Biochemist: The target is a DM2 domain-containing protein from Pseudomonadota, possibly just one domain of it, and the binder is a 118-residue nanobody.

The target sequence is: MSRSREERGEEETRKAEAKVKKTGKPAGGARGGITAPVQPSEDLASIVGSDRLPRSEVVKKVWDYIKKNDLQNPKDRREILADDNLRKVFGTKKVTMFEMNKHLSRHLAA

The starting nanobody is: EVQLVESGGRLVRTGGSLRLSCAASGSTSDISVVGWFRQAPGKEREVVALINLDVDMTWHADFVKGRFTISRDNAKNTVYLQMNSLKPEDTAVYYCAANLILSPLRYWGQGTQVTVSS

Folding the sequences together gives this model.
Amino acid sequence: MSRSREERGEEETRKAEAKVKKTGKPAGGARGGITAPVQPSEDLASIVGSDRLPRSEVVKKVWDYIKKNDLQNPKDRREILADDNLRKVFGTKKVTMFEMNKHLSRHLAA
Amino acid sequence: EVQLVESGGRLVRTGGSLRLSCAASGSTSDISVVGWFRQAPGKEREVVALINLDVDMTWHADFVKGRFTISRDNAKNTVYLQMNSLKPEDTAVYYCAANLILSPLRYWGQGTQVTVSS
Repeated sequence: MSRSREERGEEETRKAEAKVKKTGKPAGGARGGITAPVQPSEDLASIVGSDRLPRSEVVKKVWDYIKKNDLQNPKDRREILADDNLRKVFGTKKVTMFEMNKHLSRHLAA
Repeated sequence: EVQLVESGGRLVRTGGSLRLSCAASGSTSDISVVGWFRQAPGKEREVVALINLDVDMTWHADFVKGRFTISRDNAKNTVYLQMNSLKPEDTAVYYCAANLILSPLRYWGQGTQVTVSS
């Protein structure tokens, strides 16, 4: 794996932390962590609901949806085969579970 | 940030067993998916097994299915790869990698060498 992927990843983490500090969230809170509440976009809300919820609950509800609708590729269960609802969120027919977090993050606001 | 340190790689005989450890430190509560990868000399790195910590779901590549098992110990922030019925073709440097929740970031360990003698 090239060094550039690791360096890019660290830069993106730093930017996310700076953004959280800029918003003035509680100092002791889980800024950017799994308990921090987020607002889903309209497209994501069709899957996880429109209320603000913890990041961990977003991921859990998306996975509940994927399992309930049998959206994992039977030939490669790492891959999610998006239905019409998930396509609005992913912007593509197919994502891996690694890529899913990136797509979901675009549909969430702190 | 997350730091990953692999350990447990060593020389074992064909048919033997070995457990690799991937110890995580730093912002470990943000870790979402952990994977084991391997790279043999002259070959591309390939994924061996994954664990999705968000929903406790695992996946194993067909070439290791039934022989390797990924697992975790949350109390120690450690993910394991139990390797049974080892074959010479399992010889490789094994890496763990972690993706953070709702992030494109992936962090890699330094690798640990596994050598299976005939």

Where does the nanobody sit?

Structural biologist: On a mostly helical surface that includes target R55, V59, W63, M97, F98 and N101, with loop residues such as I34 and R78. All structures and binding changes here are computed predictions, not measurements. Numbering runs sequentially along each chain, without an antibody scheme.

Biochemist: Each step builds on the best design so far, the incumbent. What would you anticipate from the swap S32→A in CDR1?

Structural biologist: A decline in predicted binding. Binder S32 hydrogen-bonds to target N101, whereas alanine has no hydroxyl and only grazes it. The nanobody shifts, and the backbone of binder L102 also loses its hydrogen bond to N101, so the serine may help align both loops.

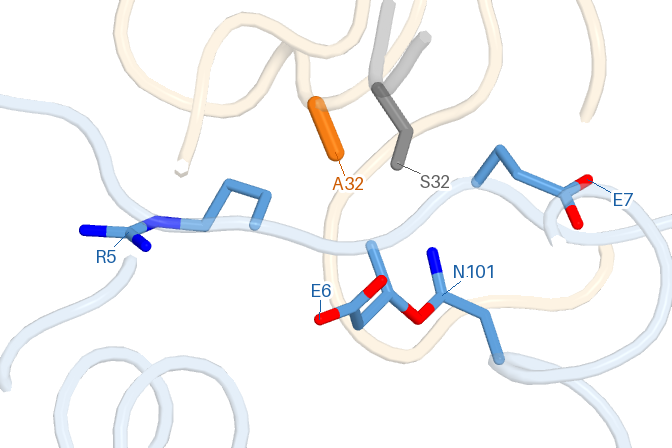
S32→A near target N101, R5, E6 and E7, with the old side chain gray, the new one orange and target residues blue. Throughout, dashed lines are the polar contacts of just the one model drawn; only those that persist from model to model count as bonds in the text.

Biochemist: Does P104→A, in CDR3, gain or lose affinity against the incumbent?

Structural biologist: Neither; predicted affinity is about the same, and the swap isn't kept. The pose moves, but alanine rests against target K102 as proline does. That contact apparently doesn't need the rigid ring.

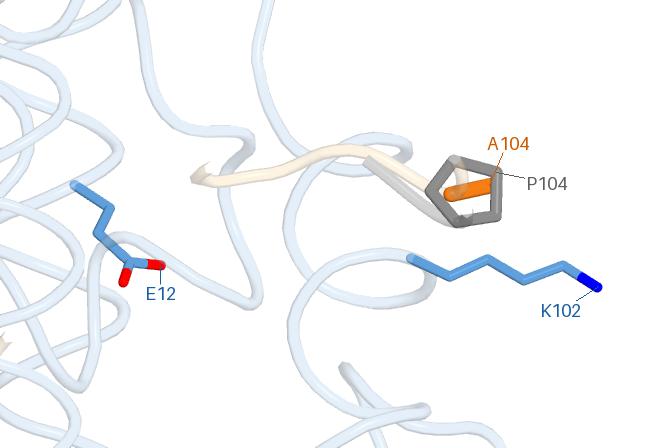
P104→A beside target E12 and K102.

Biochemist: Should I expect D54→S, in CDR2, to boost binding?

Structural biologist: No, expect essentially no change. Binder D54 lies against target V59, which the shorter serine hardly reaches. The backbone bond from binder L102 to target N101 also goes, so losing it isn't always costly. The incumbent stays.

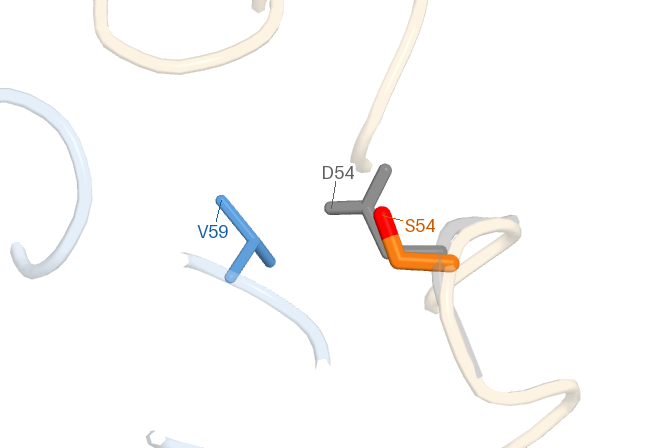
D54→S beside target V59.

Biochemist: Does pairing D54→S with L105→Y, in CDR3, reduce affinity?

Structural biologist: Yes, predicted affinity falls. Binder L105 has no consistent target contact, and the variant can't be placed reliably, leaving no new contacts to read. Since D54→S alone is neutral, I suspect the bulky tyrosine or the combination.

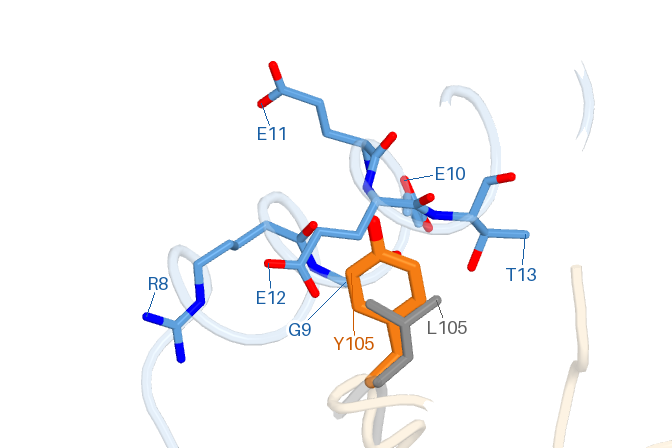
L105→Y, overlaid on the incumbent's pose, near target residues R8 through T13.

Biochemist: With L102→K and Y107→V, both in CDR3, does the nanobody hold on as well as before?

Structural biologist: No, it is predicted to hold less well, and its position becomes uncertain. Binder L102 nestles among target R55, V59, L104 and L108, while binder Y107 has no lasting partner. Lysine would bring positive charge into a largely hydrophobic patch beside an arginine. That is a plausible cause, though the two swaps aren't separated.

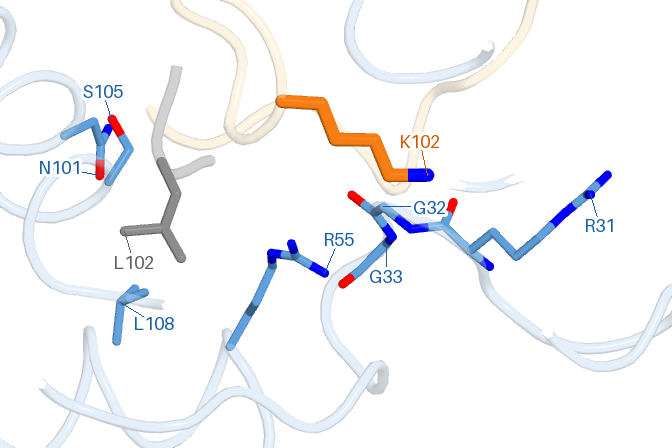
L102→K, overlaid on the incumbent's pose, with target residues including R55, N101, S105 and L108.

Biochemist: What would you anticipate from L50→F with M57→V, in CDR2?

Structural biologist: Weaker predicted binding. Binder L50 touches target R78 and F98, and binder M57 touches target W63 and Q72. No dependable arrangement emerges for the variant. Phenylalanine might crowd its neighbors, or the short, branched valine might lack methionine's reach.

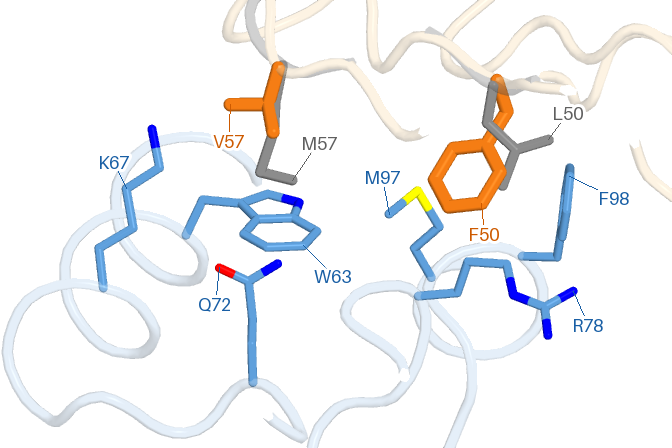
L50→F and M57→V, overlaid on the incumbent's pose, with target W63, K67, Q72, R78, M97 and F98.

Biochemist: Does V55→Y, also in CDR2, gain or lose affinity?

Structural biologist: Neither; modelled affinity is conserved. Binder V55 leans on target W63. Tyrosine keeps that contact, reaches target K67 and hydrogen-bonds to target D64. Those additions bring no clear benefit, perhaps because water already satisfies such polar groups. Valine stays.

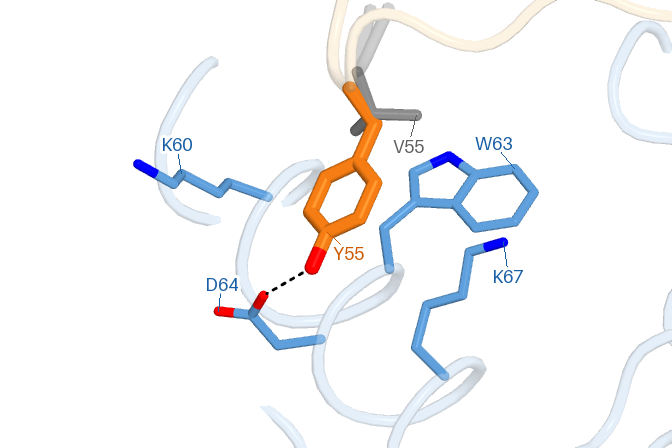
V55→Y among target K60, W63, D64 and K67.

Biochemist: Should I expect a boost from L105→V?

Structural biologist: No, expect about the same binding. Neither leucine nor valine engages the target steadily from this CDR3 position. The nanobody moves and its L102 backbone loses the bond to target N101, again without evident cost. The starting design remains the incumbent.

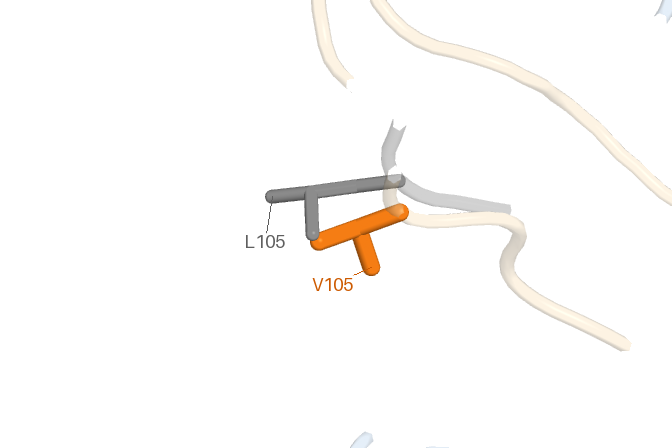
L105→V, with the old binder overlaid on the new pose and no target residue close enough to draw.

Biochemist: Does L105→S reduce affinity?

Structural biologist: No, it raises predicted affinity greatly, and this becomes the incumbent. Serine makes no steady target contact either, so direct contacts don't explain it. The pose changes, however, and binder N99 gains a hydrogen bond to target N101. My inference is that a small polar residue lets CDR3 settle in a way that leucine, valine and tyrosine don't.

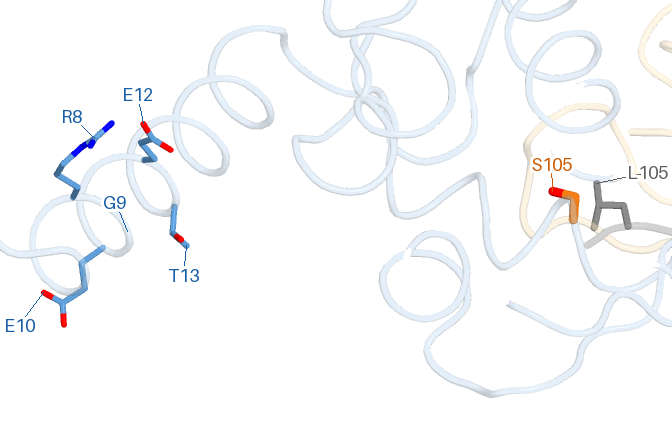
L105→S near target R8, G9, E10, E12 and T13.

Biochemist: On that background, does a variant with M57→I and L102→Q hold on as well?

Structural biologist: No, its predicted hold is far weaker. Binder position 57 keeps target W63 but trades M97 for K67. Binder L102 sits against target R55, V58, V59, L104 and L108, with its backbone bonded to N101; glutamine maintains none of this.

As the nanobody shifts, its V55 picks up target V59 and its W59 picks up target M97. But binder W59 and N99 lose their hydrogen bonds to target D76 and N101, respectively, and binder I101 leaves target V59. A polar amide probably suits leucine's greasy patch poorly, though the isoleucine may share the blame.

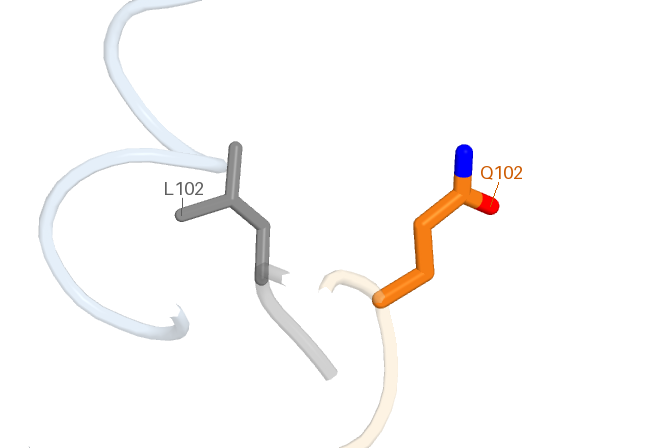
L102→Q, with the old binder overlaid on the new pose and no target residue within drawing range.

Biochemist: What would you anticipate from L100→E together with P104→S, in CDR3?

Structural biologist: A drop in computed binding. Binder position 100 only brushes target N101, as leucine or glutamate. Binder P104 lightly touches target K102 and S105, and serine loses even that. In the altered pose, binder I101 gains target S56, but binder N99 loses hydrogen bonds to target N101 and the F98 backbone, and binder L102 loses its bond to N101. That disrupted network may explain the drop, without singling out either swap.

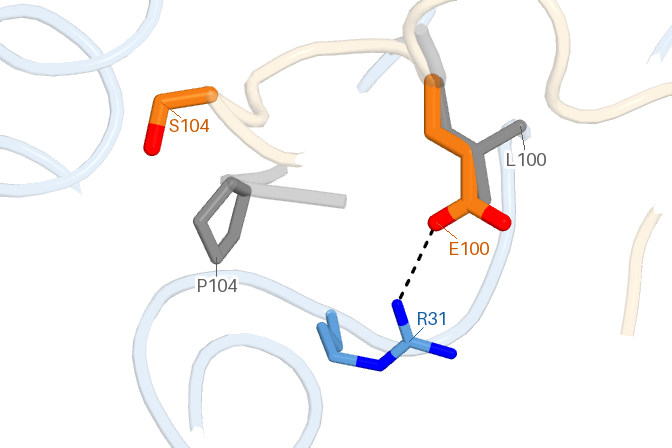
L100→E and P104→S, with the old binder overlaid on the new pose and target R31 drawn.

Biochemist: Does I101→P gain or lose affinity?

Structural biologist: It loses a great deal, by prediction. From CDR3, binder I101 spans target I34, R55 and V59, while proline retains only I34. The pose shifts, and binder N99 and L102 both lose their bonds to target N101. Proline has less reach and restricts the backbone, which likely distorts the loop.

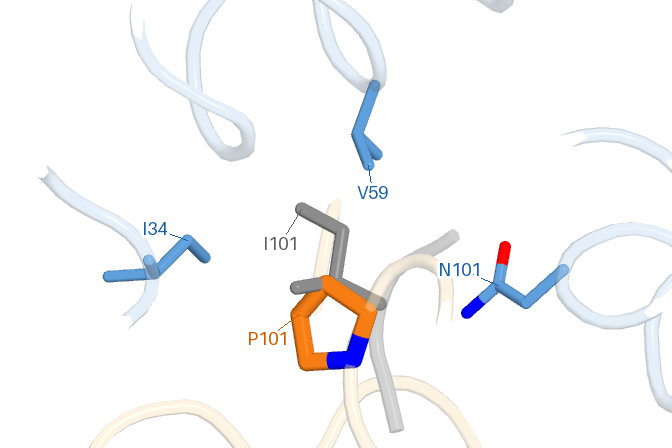
I101→P, with the old binder overlaid on the new pose, beside target I34, V59 and N101.

Biochemist: Should I expect D30→T in CDR1, with A97→F in CDR3, to boost binding?

Structural biologist: No, expect a decline. Binder D30 skims target G33 and I34, and binder A97 skims target F98. Threonine makes fuller contact with I34, as phenylalanine does with F98, and the nanobody repositions. These closer contacts don't account for the loss.

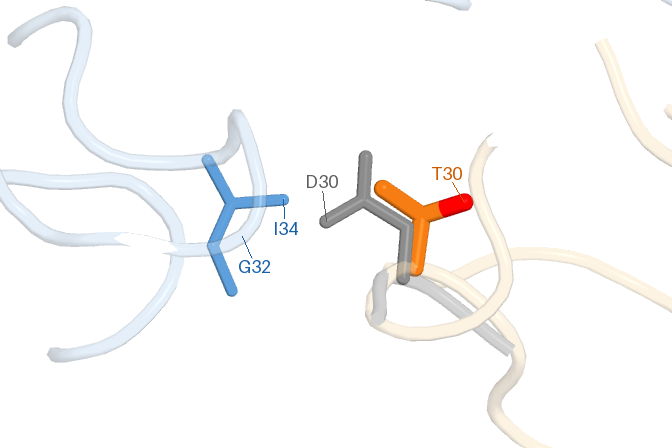
D30→T, with the old binder overlaid on the new pose, beside target G32 and I34.

Biochemist: Does I101→Y reduce affinity?

Structural biologist: Yes, predicted affinity falls sharply. Isoleucine fits against target I34, R55 and V59, but the tyrosine variant has no trustworthy placement. Taken with proline, this suggests the site prefers isoleucine's size and aliphatic shape, with little room for an aromatic ring.

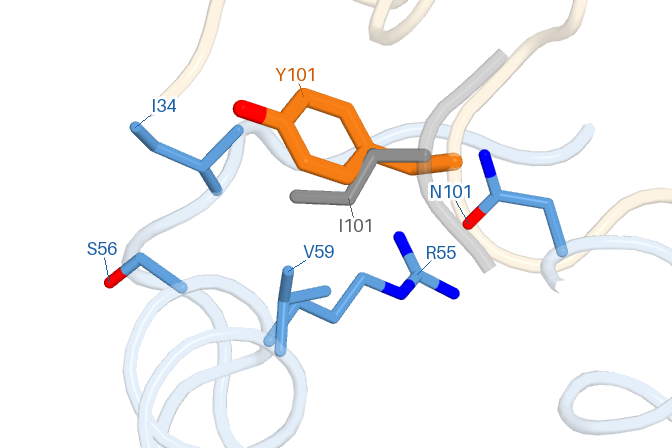
I101→Y, overlaid on the incumbent's pose, among target I34, R55, S56, V59 and N101.

Biochemist: Does the L50→H variant still hold on as well?

Structural biologist: No, it is modelled as holding far less well, with no clear docking position. In the incumbent, binder L50 lies against target R78, M97 and F98. Histidine's flat, polar ring is probably a poor substitute against methionine and phenylalanine. The incumbent still carries only L105→S.

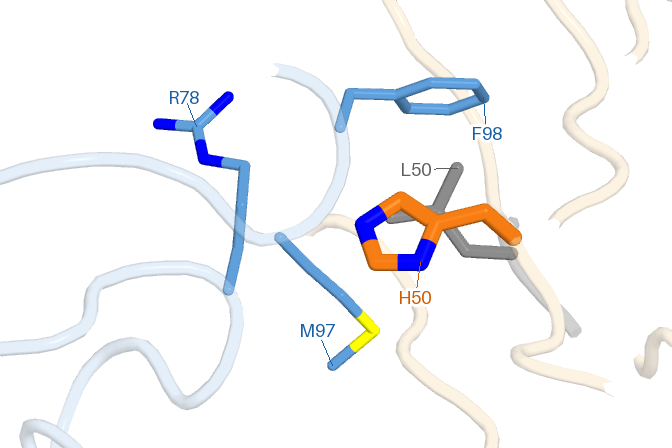
L50→H beside target R78, M97 and F98.

Biochemist: What would you anticipate from N99→T with R106→V, both in CDR3?

Structural biologist: An improvement in predicted binding, and both swaps are kept. Threonine stays against target F98 but gives up asparagine's hydrogen bonds to that residue's backbone and to target N101. Valine keeps arginine's contact with F98 and adds target E10. The pose adjusts, and binder I101 loses target V59. Compact, branched side chains may fit around the aromatic ring well enough to outweigh those losses, but neither swap can be credited alone.

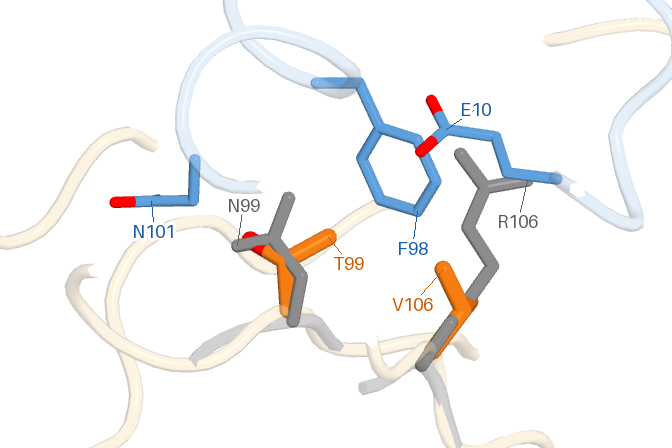
N99→T and R106→V, with the old binder overlaid on the new pose, near target E10, F98 and N101.

Biochemist: Which design comes out best overall?

Structural biologist: The one carrying N99→T, L105→S and R106→V. It is predicted to bind far better than the start, with a confidently modelled interface.

Its sequence is: EVQLVESGGRLVRTGGSLRLSCAASGSTSDISVVGWFRQAPGKEREVVALINLDVDMTWHADFVKGRFTISRDNAKNTVYLQMNSLKPEDTAVYYCAATLILSPSVYWGQGTQVTVSS

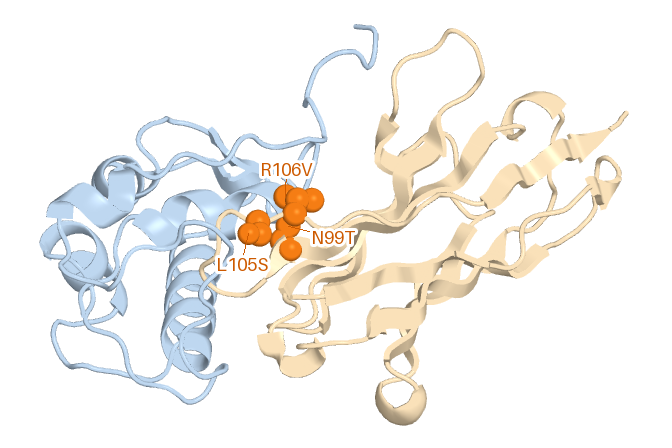
The final complex, with the target pale blue, the binder pale orange and the side chains that differ from the start as orange spheres.

Biochemist: So what does this target want from a binder?

Structural biologist: The predictions favor mostly nonpolar cover for two patches. Target F98 is surrounded by binder V33, F37, L50, A97, T99 and V106, with V33 and L50 also meeting target M97. At the other patch, binder L102 sits among target R55, V58, V59, L104 and L108, while binder I101 meets target I34 and R55. Keep leucine at binder positions 50 and 102, and isoleucine at 101. Binder V55 and M57 add cover for target W63.

Among polar contacts, they favor retaining binder S32 for its hydrogen bond to target N101. The best design also bonds its L102 backbone to target N101 and its W59 to target D76, and its D30 forms a salt bridge with target R55. Serine is favored at binder position 105 despite lacking a steady contact, as is the pairing of T99 with V106.

Binder positions 54, 55 and 104 tolerate the single swaps tried, without benefit. The predictions argue against proline or tyrosine at 101, histidine at 50 and, less certainly because the swaps are paired, polar or charged residues at 102. Extra contacts alone don't ensure better predicted binding; how CDR3 seats as a whole appears to matter too.